Substitutions in a minibinder against a putative pre-16S rRNA nuclease

The target is a putative pre-16S rRNA nuclease from a candidate division WWE3 bacterium. The site is a mostly helical surface where nonpolar side chains lie among polar and positively charged ones.

Target sequence: MPDKSRKDETLLGIDYGEANIGVALGRNGIATPVQIVSGKNSATAINELARISIENKVDKFILGLPLDHYGKETKQSLAVRAFAKLLKIRTKKPVEFQDENGTSIEALEQSIEMGIPMKKRNMKDHLSAALILRHYYSEKKVSS

Starting binder, 66 residues: NQYREEIRREVRRQREEFRLILEFFAENPGAYSPDEIREMLREAIRADILELRQAIRRIRRRLARQ

The two are predicted to dock like this:
């Protein structure tokens, strides 16, 4: 059973990528896509995420961790871990990882299913960030 | 032995993460002052040491049950 006593934790979901970083906001068990931040300059990206976290009173970051099919680290998952460590140091806020397996594919499939135009489909990264949060919320209900 | 192999794998992972952190600072010159970089690196090292100690405990517990 969901526990309303955790009602006020505000989460920021992050789908890290070298080109684009998807951002979603999680409140009261609801995940909302927010924006895409450029990943081309990592220091700028961290500063932007820090600003977004202050503006939205974020309590915790949830980063997608793209392990391979066997649960092993990939080049990208190591990059996510390094980015997360810097983000935690910069913001002083906790970071948790969510297994990202399949979330980018799910976001693309949902955008096609909903008839979203190709131009809007290039914005799929913040949808992936929202899926990361939805999976996080779903797992918390089960493990409580 | 299996214990040593798993510890070595954890150490390799931490070394790769730290290398990527060093690349971050190299790719972003002037984004942080030298003092900020030193403190951020110090914090990253402290986090790595803590994580390694925790990983060692987990590996020992799991292998002790075998």
């Amino acid at each position: 059973m969901p526990d309303k006593s955790r009602k006020d934790e505000t989460l920021l979901g992050i789908d890290y990528g070298e080109a684009n970083i998807g951002v979603a906001l999680g409140r009261n068990g609801i995940a909302t896509p927010v924006q895409i931040v450029s990943g081309k300059n990592s220091a700028t990206a961290i500063n932007e995420l820090a600003r977004i976290s202050i503006e939205n009173k974020v309590d915790k970051f949830i980063l997608g961790l793209p392990l391979d099919h066997y649960g092993k680290e990939t080049k990208q998952s190591l990059a996510v871990r390094a980015f997360a460590k810097l983000l935690k140091i910069r913001t002083k806020k906790p970071v948790e990882f969510q297994d990202e397996n399949g979330t980018s594919i799910e976001a693309l499939e949902q955008s096609i299913e909903m008839g979203i135009p190709m131009k809007k489909r290039n914005m799929k990264d913040h949808l992936s960030a929202a899926l990361i949060l939805r999976h996080y919320y779903s797992e918390k209900k089960v493990s409580s | 032995n299996q214990y040593r192999e798993e510890i070595r794998r954890e150490v390799r992972r931490q070394r790769e993460e730290f290398r990527l952190i060093l690349e971050f600072f190299a790719e972003n010159p002037g984004a942080y002052s030298p003092d900020e970089i030193r403190e951020m690196l110090r914090e990253a090292i402290r986090a790595d040491i803590l994580e390694l100690r925790q990983a060692i405990r987990r590996i020992r517990r799991r292998l002790a049950r075998q």

At the start, L20, I21, F24 and F25 on the binder's first helix cover a patch that includes target L78, A82 and L86. A loop leads to the second helix, where binder D48 and E51 form salt bridges with target K85, and E43 with target K92. All structures and binding outcomes described here are computed, not measured.

The first design carries F24->M in the first helix and is more likely to bind, by the model. The phenylalanine lies against target S42, A43, I46 and L86, whereas methionine keeps S42 and L86 and reaches A82 and F83. The binder's loop also gains contacts with target N41 and A43. A flexible nonpolar chain may fit here better than a rigid ring. This design becomes the running best.

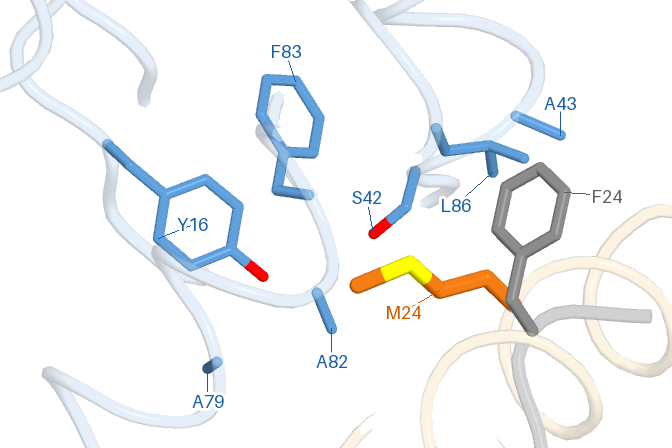
F24->M is shown near target S42, A82, F83 and L86, with the old side chain gray, the new one orange and target residues blue. Only one of the repeated predictions is pictured each time, with dashes for its possible hydrogen bonds; the discussion ignores those that don't recur across predictions.

E51->D, in the second helix, leaves predicted binding about the same. In this background neither acid holds a steady contact with the target, which may be why shortening the side chain matters little. E51 stays.

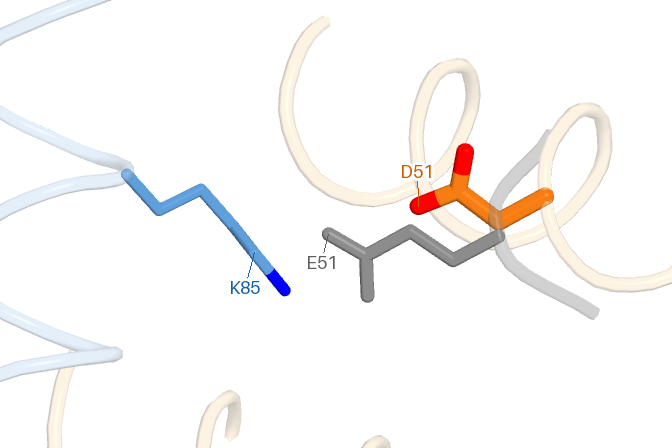
E51->D is shown with target K85.

The predicted effect of E43->R, also in the second helix, is negative. Both side chains rest on target I89, but arginine replaces the salt bridge to target K92 with a nearby like charge. Repulsion is the likely cost, and the substitution is dropped.

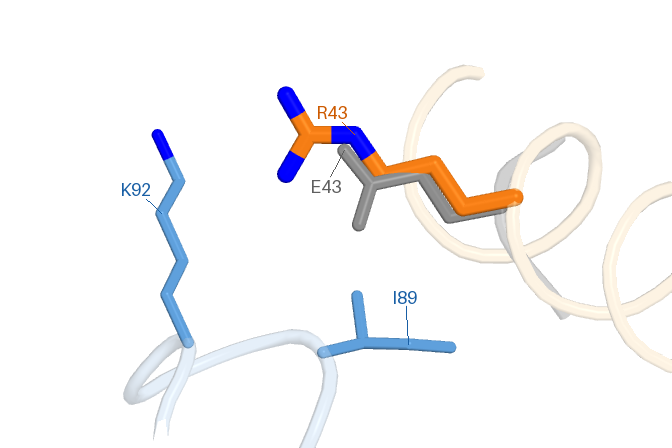
E43->R is shown with target I89 and K92.

D48->S, in the same helix, is computed to be favorable. The salt bridge to target K85 becomes a hydrogen bond, and that lysine gains a hydrogen bond from binder Q14 and packing from binder A47, although binder A31 loses touch with target A43. A small neutral residue may let K85 settle better among its partners. S48 is carried forward.

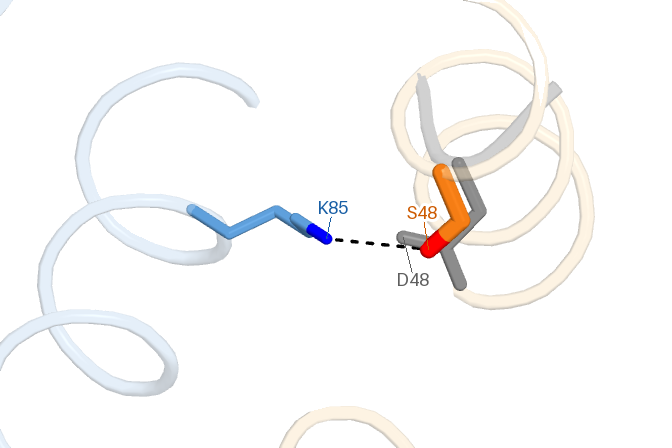
D48->S is shown with target K85.

With E51->Y, the design is expected to be a much weaker binder. In the current running best, E51 forms a salt bridge with target K85; tyrosine removes the charge and adds bulk. The model cannot place the variant reliably, so its contacts are unknown, and it is set aside.

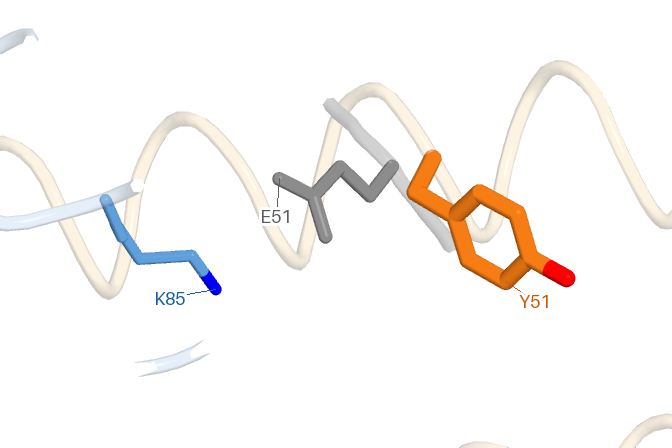
E51->Y is laid onto the earlier design's pose beside target K85.

Y32->F, in the loop, makes little difference to the prediction. The ring still sits against target A43, N47 and R90, but its hydrogen bond to N47 is gone. Binder A31 may compensate, as it now touches A43 and bonds to N47 through its backbone. The running best keeps Y32.

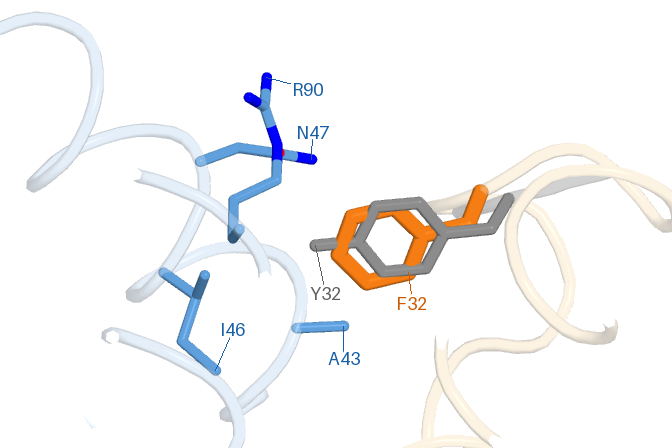
Y32->F is shown with target A43, I46, N47 and R90.

E43->N has a strongly negative predicted effect. Glutamate lies along target I89, and no dependable pose emerges for the variant. The shorter, neutral asparagine may lose both that packing and the option of pairing with target K92. E43 is retained.

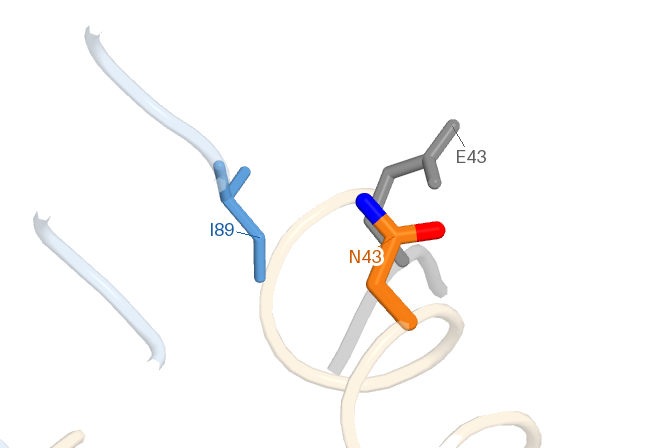
E43->N is laid onto the earlier design's pose beside target I89.

E27->V, at the end of the first helix, is computed to be roughly neutral. Glutamate hydrogen bonds to target S42, including its backbone, while valine only grazes target K40 and N41. New contacts from binder A31 to target A43 and N47 may offset the loss. The valine is not adopted.

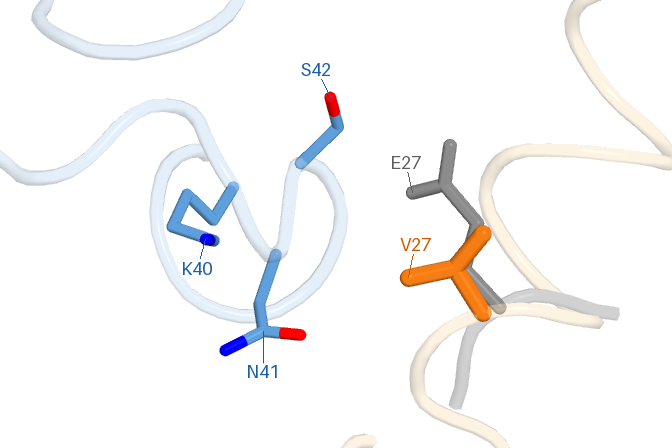
E27->V is shown with target K40, N41 and S42.

M24->Q makes the design less likely to bind, by the model. Glutamine adds a hydrogen bond to target S42 but gives up target A82 and F83. Elsewhere, binder M40 gains target R90, while binder F25 leaves target L86 and the loop loses some contacts. Since the two side chains are similar in size, the position appears to prefer a nonpolar one. M24 remains.

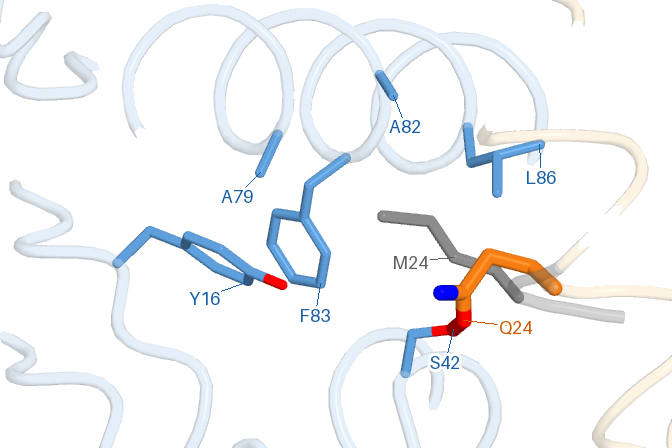
M24->Q is shown with target S42, A82, F83 and L86.

The next design combines N28->S in the loop with D35->A in the second helix, and the predicted effect is positive. Asparagine packs against target N41, whereas serine only brushes N41 through T44. Position 35 has no steady target contact in either form. Binder A31 gains packing with target A43 and a backbone hydrogen bond to target N47, while binder E16 loses target L78. The loop may seat better, but neither substitution can be credited alone. Both enter the running best.

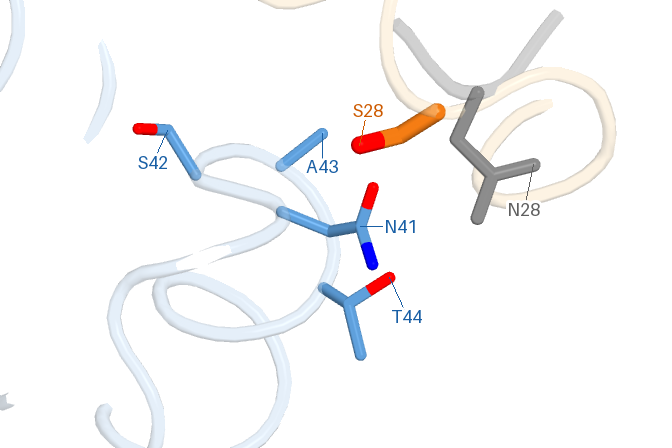
N28->S is shown with target N41, S42, A43 and T44.

P29->A, in the loop, is computed to be unfavorable. Proline makes no lasting target contact, and alanine scarcely reaches target N41. Binder E27 gains a backbone hydrogen bond to N41, but A31 loses its own to target N47. Proline may help by holding the loop's shape, and it is kept.

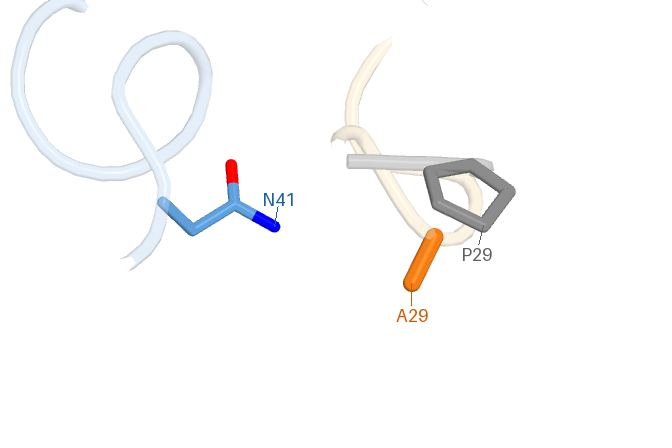
P29->A is shown with target N41.

Together, E43->F and E51->Q give what is expected to be a far weaker binder. Phenylalanine still meets target I89 but cannot form the salt bridge with target K92, and glutamine reduces the salt bridge with target K85 to a hydrogen bond. Lost charge pairing is a plausible cause, though the share of each substitution is unknown. Neither is kept.

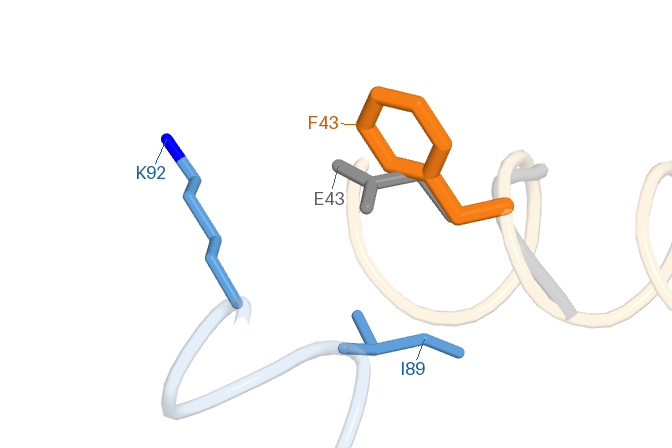
E43->F is shown with target I89 and K92.

A47->E, in the second helix, has no appreciable predicted effect. Alanine touches only target K85, while glutamate also reaches target I89 and forms a salt bridge with target K88. These added contacts do not explain the flat result. The running best is unchanged.

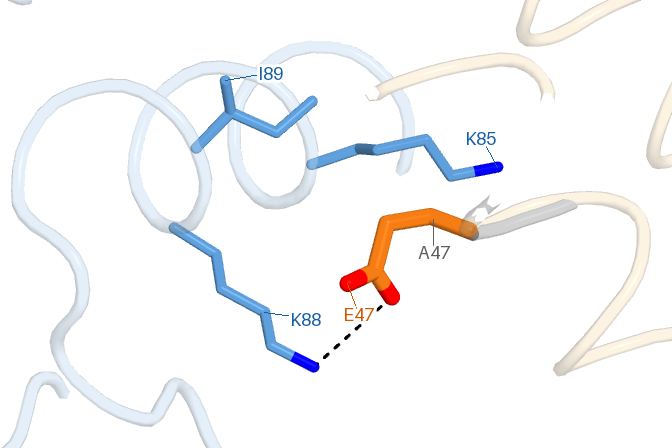
A47->E is shown with target K85, K88 and I89.

A design with A31->F in the loop and L50->E in the second helix is about as likely to bind as the running best, by the model. Phenylalanine spreads over target A43, T44 and N47, but alanine's backbone hydrogen bond to N47 disappears, as do the hydrogen bonds from binder Y32. Binder S28 gains one to target N41, and position 50 has no steady target contact before or after. Gains and losses may cancel, and the pair is not carried forward.

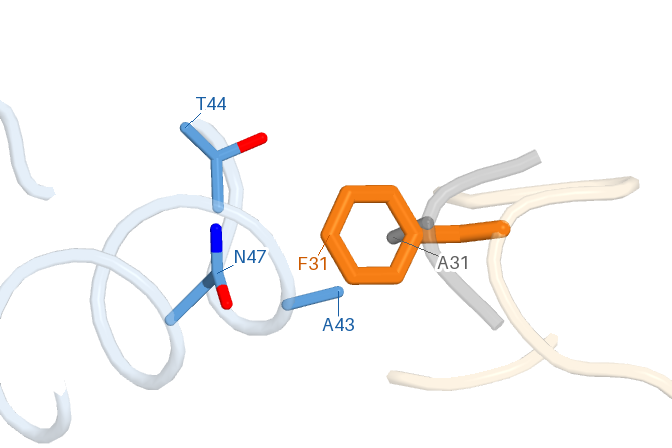
A31->F is shown with target A43, T44 and N47.

F25->Y, in the first helix, is computed to be highly unfavorable. Phenylalanine rests on target L86, and the variant yields no trustworthy pose for comparison. The added hydroxyl may be poorly tolerated in these nonpolar surroundings. F25 stays.

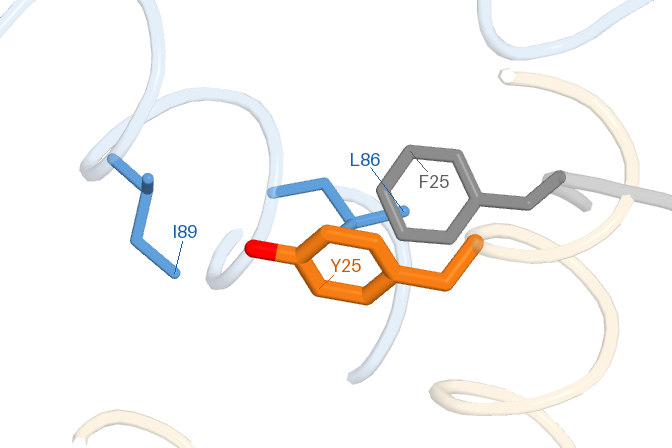
F25->Y is laid onto the earlier design's pose near target L86 and I89.

Pairing F25->H with A47->E has a negative predicted effect. Histidine all but loses target L86, while glutamate again pairs with target K88. Binder A31 and Y32 lose contacts around target A43, although binder E16 and S28 gain others. Because A47->E alone is about neutral, the smaller, more polar ring at position 25 is the likelier cause. Both substitutions are dropped.

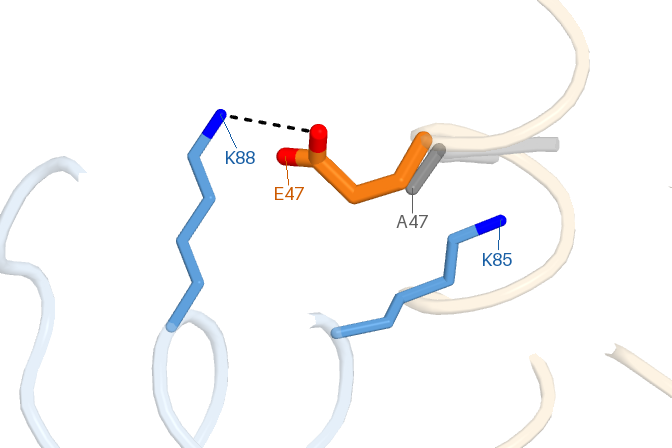
A47->E is shown with target K85 and K88.

The best design overall carries F24->M, N28->S, D35->A and D48->S. It is expected to be a much stronger binder than the starting design, and its interface is predicted with confidence.

Final sequence: NQYREEIRREVRRQREEFRLILEMFAESPGAYSPAEIREMLREAIRASILELRQAIRRIRRRLARQ

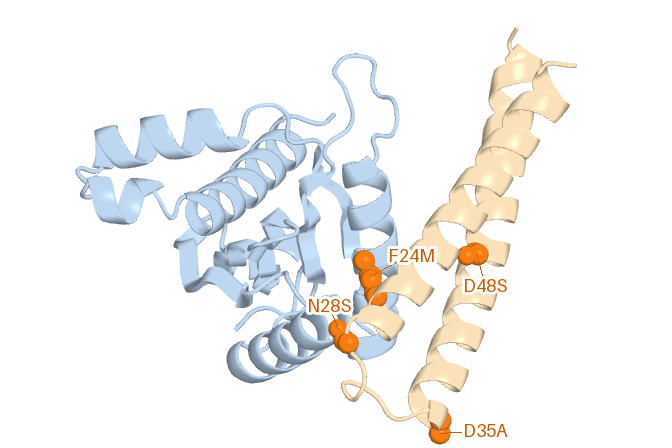
The final complex is shown with the target pale blue, the binder pale orange and the side chains that differ from the start as orange spheres.

Against this target, the predictions favor a nonpolar first-helix face of binder L20, I21, M24 and F25 over target L78, A82, F83 and L86. Methionine suits position 24 better than phenylalanine or glutamine, and position 25 prefers phenylalanine to more polar rings. Around target K85 they favor a mix of acids at binder 17 and 51 and neutral hydrogen-bonding residues at 14 and 48. Position 43 does best as glutamate, which can both lie on target I89 and pair with target K92.

In the binder's loop, the predictions favor keeping P29, with A31 and Y32 against target A43 and N47; S28 and A35 are supported only as a pair. They argue against polar groups at 24 and 25, removing or reversing the charge at 43, and a bulky ring at 51. Larger side chains tried at 31 and 47 reach more of the target but bring no predicted gain.